# Fitting a nanobody to a CGGC domain

How do you grip a surface where long, charged side chains surround a small nonpolar patch? Charges need partners to repay the water they shed, while the patch needs a close fit. That is the problem posed by this site on a CGGC domain protein from Eubacteriales. All structures and binding effects here are computed, not measured, and may be mistaken.

The target: MEKEIKKIAILHCKKSGRVCTGAACFRAFYDRKKSFEQYEGQPVELSAYFDCNGCEADKLNDPGFTEKLERMKEEHVDRIHIGKCCLARCEQLNQMKEAMDRVGLSYVEGTH

The starting nanobody: EVQLVESGGGLVQAGGSLRLSCVASGIIDSFENLAWYRQPPGNERDWVATIYLGEEDYADSVKGRFTVSRDNAKNTLYLQMNSLEPEDTATYYCWDVDEDIWGQGTLVTVSS

Predicted starting complex, target first:
């Protein structure tokens, strides 16, 4: 790790949120498992758990999604972990990554 | 430990059909959240279709032509591909989301 990470957030799929509570993501974070292993022994804050606003809008032209990203940048979130639910079922994964690049937010794929 | 093996790929004429299979072997706790991805020659891996939390999702480019399904008794995931187009040419991979394992891939070539 070349940069000290102090705050992170988790992006999850809105469709999955109808039945998913996020428990596996939080457990993996607290246990420093999988994508969170890089934080072992570090005082990293999980400061946000947010959804993609759904599939209806192009994520590069979704003002609400952009606003969420801008707010996280203003709050000094260092890295977004893209949930496995997004990796598994989101056609706009690359657009969401591009939106994060445009705001200057770092991201990694995966959670638990 | 689960291993995934794809099969059913091959050469087919445009307008044709193929059925891909992905068989899980070993001890299986969660053959439930499953995805198909494809990698066109010289390009990045693209999402194709998913069974996730009991729901089927499809990329727009394959909706109406491809059908994902599974047979729990055989621990097998299927992808029925109809009305194939040259743009469908790719190596197709299955992914067990919960186990975070990928198959080796099966090549589909669609000639014009």
């Amino acid at each position: 790790m070349e940069k000290e990470i102090k705050k992170i957030a988790i992006l999850h799929c809105k469709k999955s949120g109808r039945v998913c509570t996020g428990a596996a993501c939080f457990r993996a974070f607290y246990d420093r498992k999988k994508s969170f292993e890089q934080y072992e022994g570090q005082p990293v804050e999980l400061s946000a758990y947010f959804d993609c606003n759904g599939c209806e809008a192009d994520k590069l032209n979704d003002p609400g999604f952009t606003e969420k990203l801008e707010r996280m940048k203003e709050e000094h979130v260092d890295r977004i972990h893209i949930g496995k639910c997004c990796l598994a079922r989101c056609e706009q994964l690359n657009q969401m990554k591009e939106a994060m690049d445009r705001v200057g937010l770092s991201y990694v794929e995966g959670t638990h | 430990e689960v291993q995934l093996v794809e099969s059913g790929g091959g050469l087919v004429q445009a307008g044709g059909s193929l059925r891909l299979s992905c068989v899980a072997s070993g001890i299986i706790d969660s053959f439930e959240n499953l995805a198909w991805y494809r990698q066109p020659p010289g390009n990045e891996r693209d999402w194709v279709a998913t069974i996730y939390l009991g729901e089927e999702d499809y990329a727009d480019s394959v909706k109406g032509r491809f059908t994902v399904s599974r047979d729990n008794a055989k621990n097998t995931l299927y992808l029925q591909m109809n009305s194939l187009e040259p743009e469908d040419t790719a190596t197709y991979y299955c992914w067990d989301v919960d186990e975070d394992i990928w198959g080796q891939g099966t090549l589909v070539t669609v000639s014009s």

Numbering runs sequentially along each chain, not by an antibody scheme. Swaps are always in the binder, and each trial is made on the running best.

At the start, binder Y37, W47 and T50 hydrogen-bond to the target backbone at L87 and A88. Binder E55 and D57 both pair with target R89, and with target R18 and K15 respectively.

## The loops over the target's helices

Trial 1. Binder Y58 grazes target E91, and W95 packs against target L87 and A88. Is Y58→N/W95→Y a good idea for binding?

Result: A bad idea; predicted binding drops sharply, and no reliable pose emerges. A smaller ring may cover the patch poorly, but either swap could be responsible.

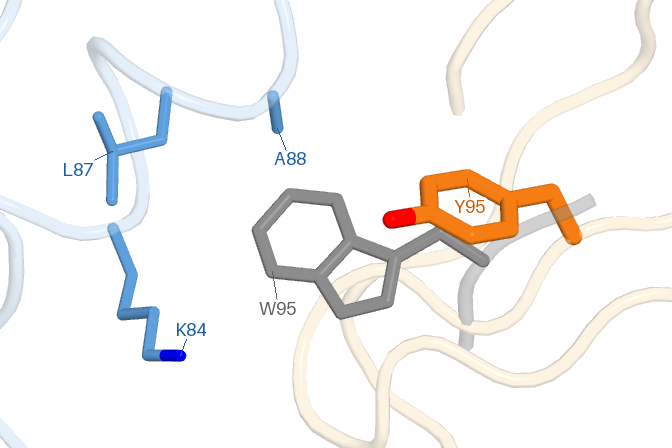
W95→Y beside target K84, L87 and A88, with the old side chain gray, the new one orange and target residues blue. The close-ups each come from a single predicted structure, whose polar contacts are dashed; only those that persist from model to model count as bonds in the text.

Trial 2. Binder Y52 lies against target C85, A88 and R89, while D98 brushes target K84. Does Y52→F/D98→Y make the binder less sticky?

Result: Yes, far less sticky in the prediction, with no convincing placement. Losing a hydroxyl and adding bulk to CDR3 are both plausible causes.

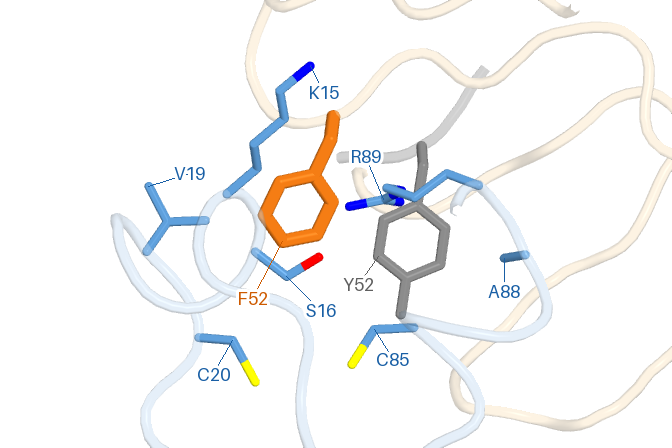
Y52→F near target C85, A88 and R89.

Trial 3. Binder L53 rests on target S16 and V19. Does L53→P enhance binding?

Result: No, it reduces predicted binding and leaves the pose uncertain. Proline restricts the backbone and has less reach, so it may distort CDR2 or fall short of the helix.

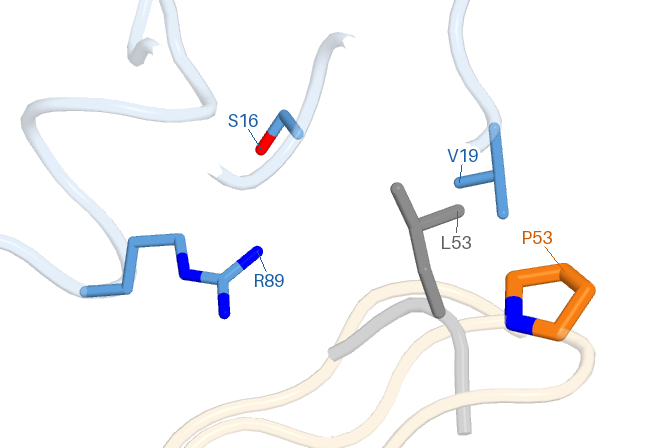
L53→P near target S16, V19 and R89.

Trial 4. Binder E99 has no lasting contact with the target. How does E99→N stack up against the running best?

Result: Roughly level in predicted binding. Asparagine finds no steady partner either, so charge here seems unimportant in this pose. The starting design stays.

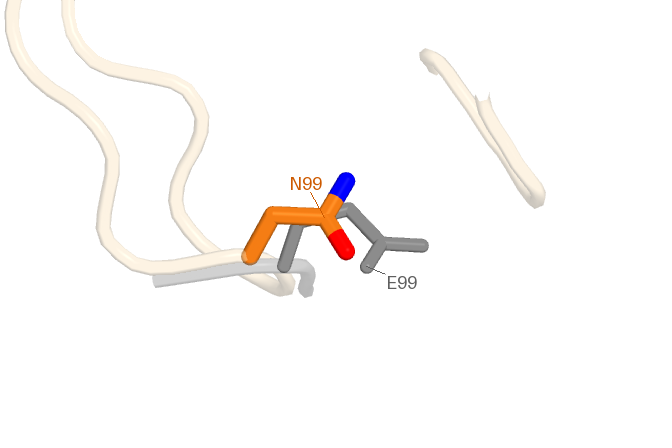
E99→N, with no target residue close enough to draw.

Trial 5. Binder T50 bonds to the backbone of target A88 and packs on A88 and R89; L53 touches target S16 and V19. Would T50→S/L53→I strengthen the grip?

Result: Yes, the modelled grip strengthens, and both swaps carry forward. S50 keeps the hydrogen bond but gives up the packing, I53 keeps leucine's contacts, and binder W47 now packs on target A88. Removing threonine's methyl may let W47 settle closer, though neither swap is tested alone.

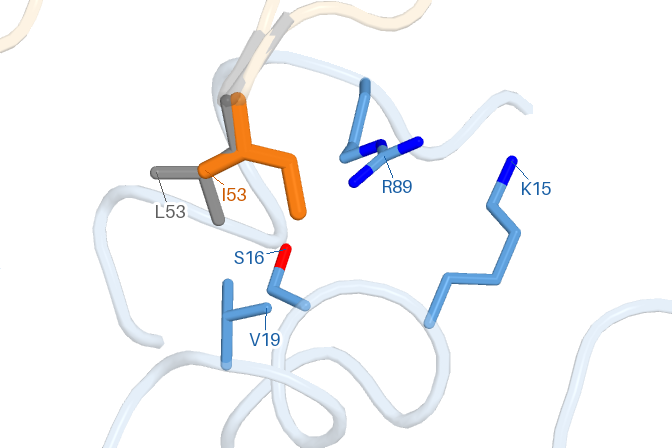
L53→I near target S16 and V19.

## Around target L87, A88 and R89

Trial 6. Binder N33 has no steady partner, and W95 covers target L87 and A88. N33→D/W95→R: good idea or bad?

Result: Bad; computed binding falls steeply, with no trustworthy pose. Two new charges arrive as a large nonpolar ring leaves, and their effects cannot be separated.

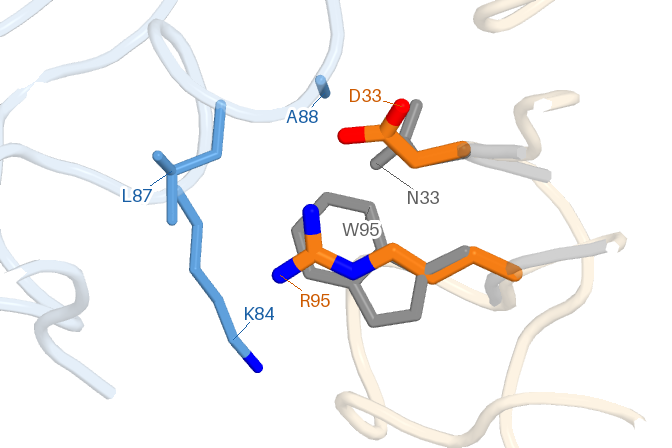
W95→R/N33→D laid onto the earlier pose, near target K84, L87 and A88.

Trial 7. Binder I53 sits on target S16 and V19, and W95 on target L87 and A88. With I53→L/W95→R, does the binder lose stickiness?

Result: Yes, it is predicted to lose a great deal, and its position is unresolved. Leucine was tolerated in the starting design, so suspicion falls on arginine in these particular surroundings.

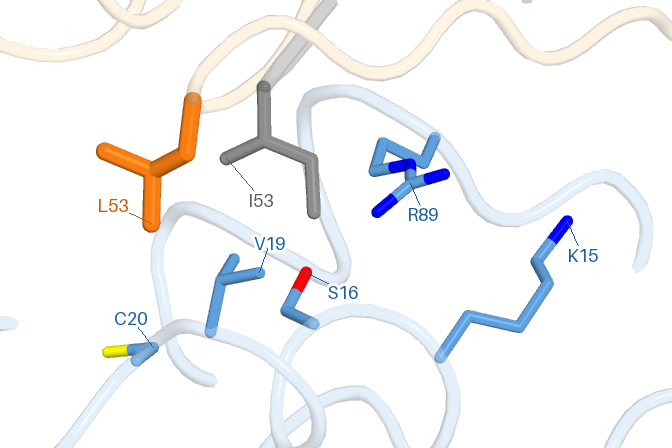
I53→L near target S16 and V19.

Trial 8. Binder Y52 packs on target C85, A88 and R89, and D57 forms salt bridges with target K15 and R89. Does Y52→R/D57→S enhance binding?

Result: No, it greatly reduces predicted binding, and no dependable pose is found. Removing an acid and adding a base probably both work against this positive stretch of the target.

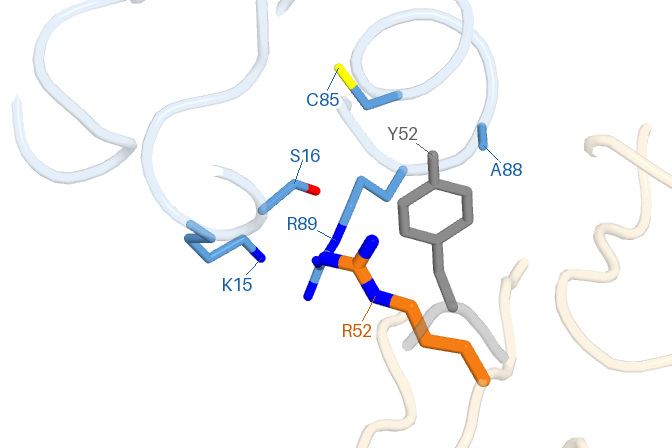
Y52→R laid onto the earlier pose, near target K15, C85, A88 and R89.

Trial 9. Binder W95 lies on target L87 and A88, and D100 against target K84. Where does W95→R/D100→I stand against the running best?

Result: Ahead in predicted binding, so both swaps are kept. R95 packs on target L87 and forms a salt bridge with target E109, while I100 also packs on L87. Binder R45 and D46 gain hydrogen bonds to target N94, and Y52 reaches target K84, though some packing on target S16, R89 and E91 goes.

Why does arginine fare differently now? Perhaps D100 competed for its charge, or isoleucine replaces nonpolar surface lost with tryptophan. The gain belongs to the pair.

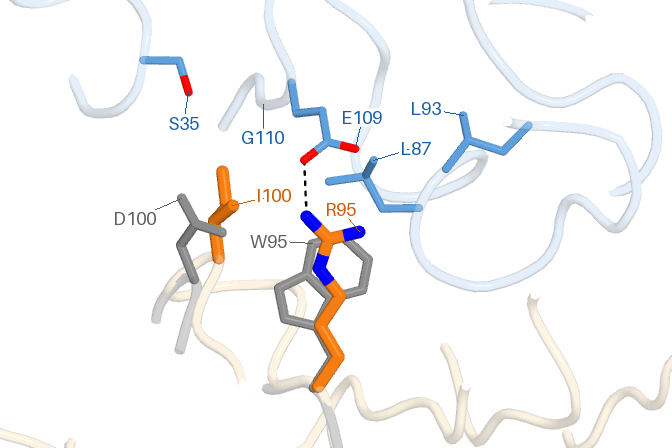
W95→R/D100→I near target L87, L93 and E109, with the old binder laid onto the new pose.

## Binder positions 52 and 35

Trial 10. Binder Y52 now packs on target K84, C85, A88 and R89 and hydrogen-bonds to the C85 backbone. Would Y52→M tighten the grip?

Result: No, the predicted grip weakens. Methionine touches the same residues, and binder S50 adds packing on target A88, but the hydrogen bond is gone. A flexible chain seems a poor substitute for a rigid ring with a polar tip.

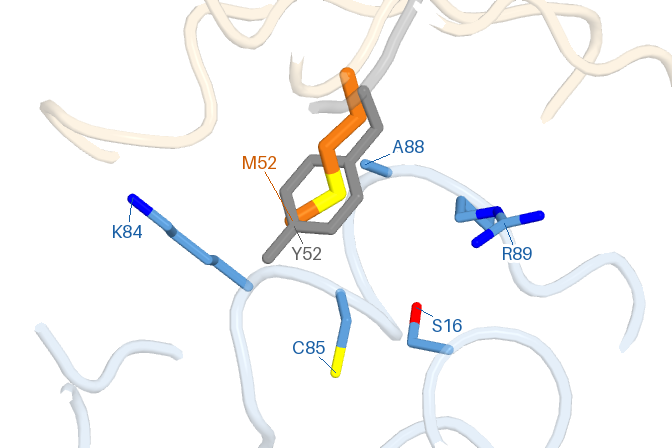
Y52→M near target K84, C85, A88 and R89.

Trial 11. Binder A35 only just reaches target L87 and A88, and Y52 has those same contacts along target K84 to R89. Is A35→I/Y52→L a good idea?

Result: A bad one; modelled binding plunges and no clear pose remains. Losing tyrosine again may hurt, and isoleucine may crowd the patch.

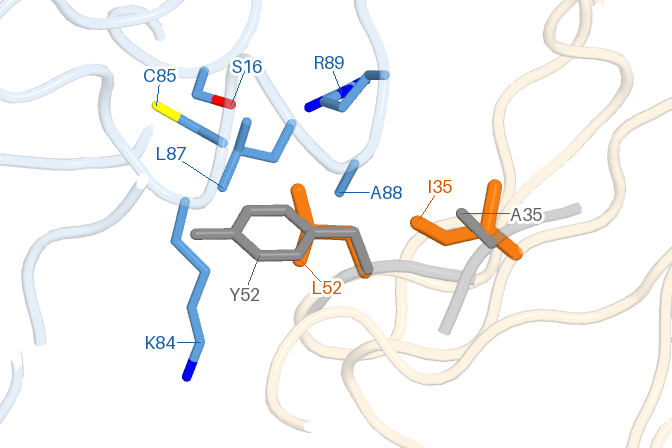
Y52→L/A35→I near target C85, L87, A88 and R89.

Trial 12. Binder A35 still makes only glancing contact with target L87 and A88. Does A35→Y leave the binder less sticky?

Result: Yes, much less, by prediction. Y35 does pack on both residues, and contacts appear with target K84 and R89. But binder R95 and I100 lose target L87, and V97 loses target A88. The ring apparently displaces CDR3, so a light contact need not mean spare room.

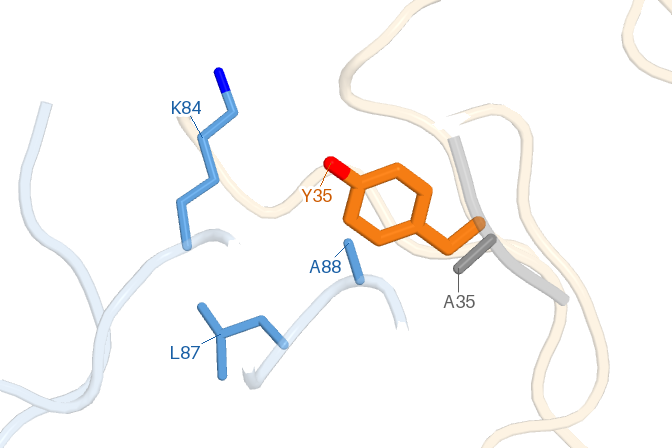
A35→Y near target K84, L87 and A88.

## CDR3 and the edges of the site

Trial 13. Binder R95 pairs with target E109, and both it and I100 pack on target L87. Does R95→W/I100→N enhance binding?

Result: No, computed binding is greatly reduced. W95 regains target L87 and A88, but the salt bridge is gone and N100 has no steady contact. The bonds to target N94 and binder Y52's contact with target K84 also vanish, suggesting that they depend on the arginine and isoleucine pair.

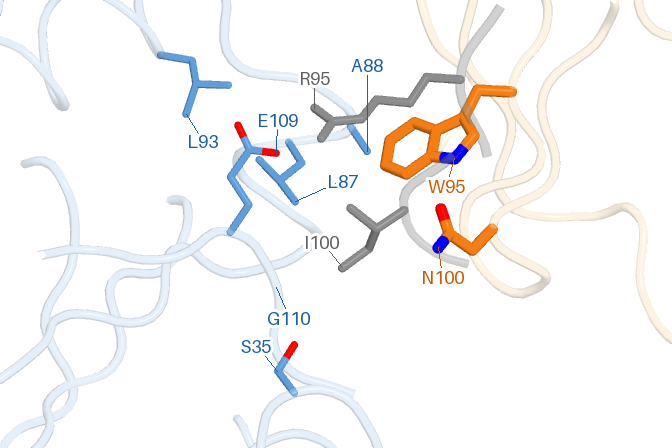
R95→W/I100→N near target L87, A88 and E109.

Trial 14. Binder D98 now forms a salt bridge with target K84. How does D98→G compare with the running best?

Result: Far ahead in predicted binding, and it carries forward. G98 merely skims target K34, K84 and H112. However, binder N33 now hydrogen-bonds to and packs on target K84, and binder D29 pairs with target K34. Binder Y52 loses its hydrogen bond, and R95 and I100 leave target L87. Glycine probably lets the loop bend or approach more closely, giving up one salt bridge to bring CDR1 into play.

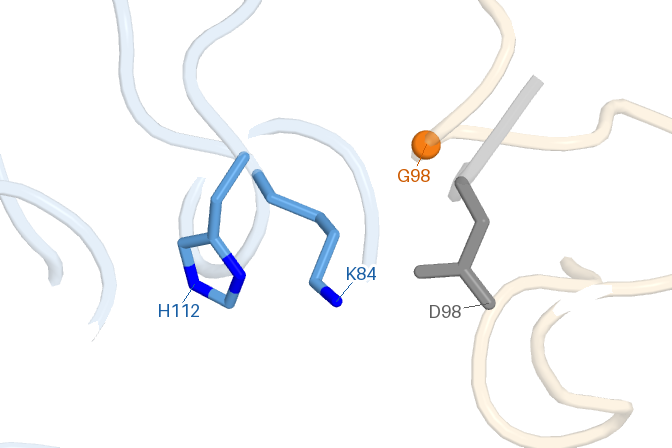
D98→G near target K84 and H112.

Trial 15. Binder R95 pairs with target E109, and V97 packs on target K84, L87 and A88. Would R95→Y/V97→Y strengthen the grip?

Result: No, the modelled grip is far weaker, with no credible pose. The charge pair is removed, and two rings may overfill the space.

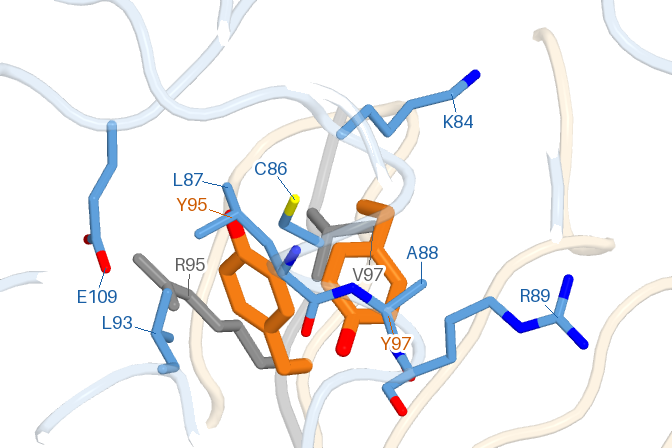
V97→Y/R95→Y laid onto the earlier pose, near target K84, L87, A88 and E109.

Trial 16. Binder R95's one steady contact is its salt bridge to target E109. Is R95→Y alone good or bad for binding?

Result: Bad; predicted binding again drops sharply and the pose is uncertain. This swap suffices for a large loss, probably because tyrosine cannot replace that bridge.

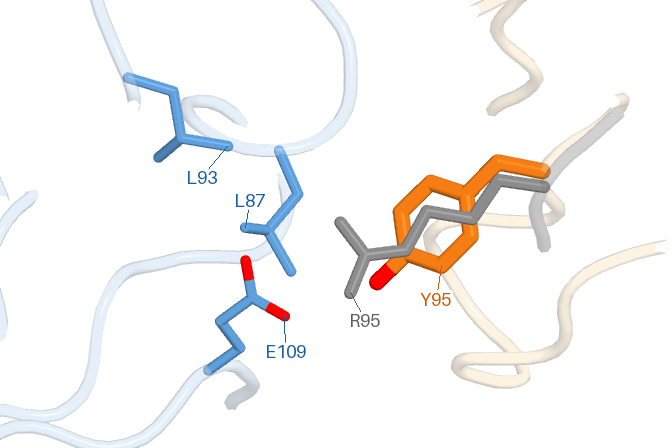
R95→Y laid onto the earlier pose, near target L87, L93 and E109.

Trial 17. Binder A59 packs on target E91, and V97 on target K84, L87 and A88. Does A59→Y/V97→M make the binder less sticky?

Result: Yes, less sticky in the prediction. Both larger residues keep the same partners. Binder I100 gains packing on target E109, while N33 loses packing on target K84. The contacts do not clearly explain the decline.

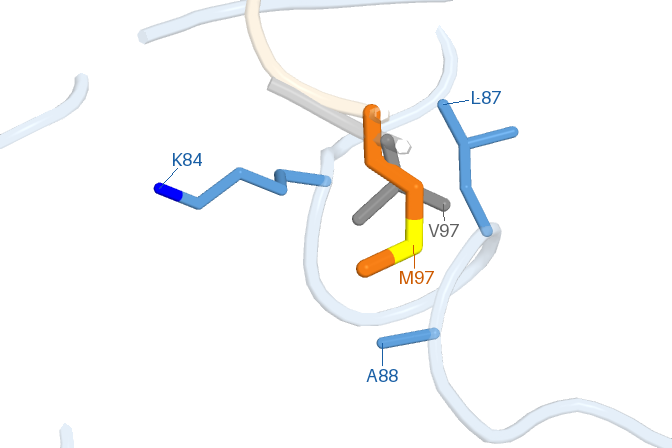
V97→M near target K84, L87 and A88.

## What this target wants

The best design comes from trial 14 and carries T50→S/L53→I/W95→R/D98→G/D100→I. Its predicted binding is far better than the start's, and its modelled interface is confident.

The final nanobody: EVQLVESGGGLVQAGGSLRLSCVASGIIDSFENLAWYRQPPGNERDWVASIYIGEEDYADSVKGRFTVSRDNAKNTLYLQMNSLEPEDTATYYCRDVGEIIWGQGTLVTVSS

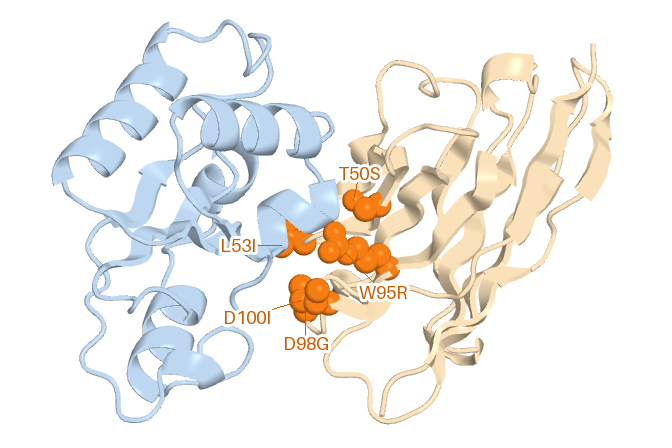
The final complex, with the target pale blue, the binder pale orange and side chains that differ from the start as orange spheres.

The predictions favor a snug centre. Binder Y37, W47 and S50 hydrogen-bond to the target backbone at L87 and A88, while Y52 and compact V97 pack around target K84 and A88. Binder I53 supplies a nonpolar contact with target S16.

Around that centre they favor matched charges: binder E55 and D57 against target K15, R18 and R89, binder D29 and E99 against target K34, and binder R95 against target E109. That arginine pays off only in designs that also have I100. Glycine at binder position 98 appears to let N33 engage target K84.

In the binder, the predictions argue against bulk at 35, proline at 53, tyrosine at 95 and replacing Y52. Larger residues at 97 and loss of the acid at 57 also look risky, although those swaps only appear alongside others.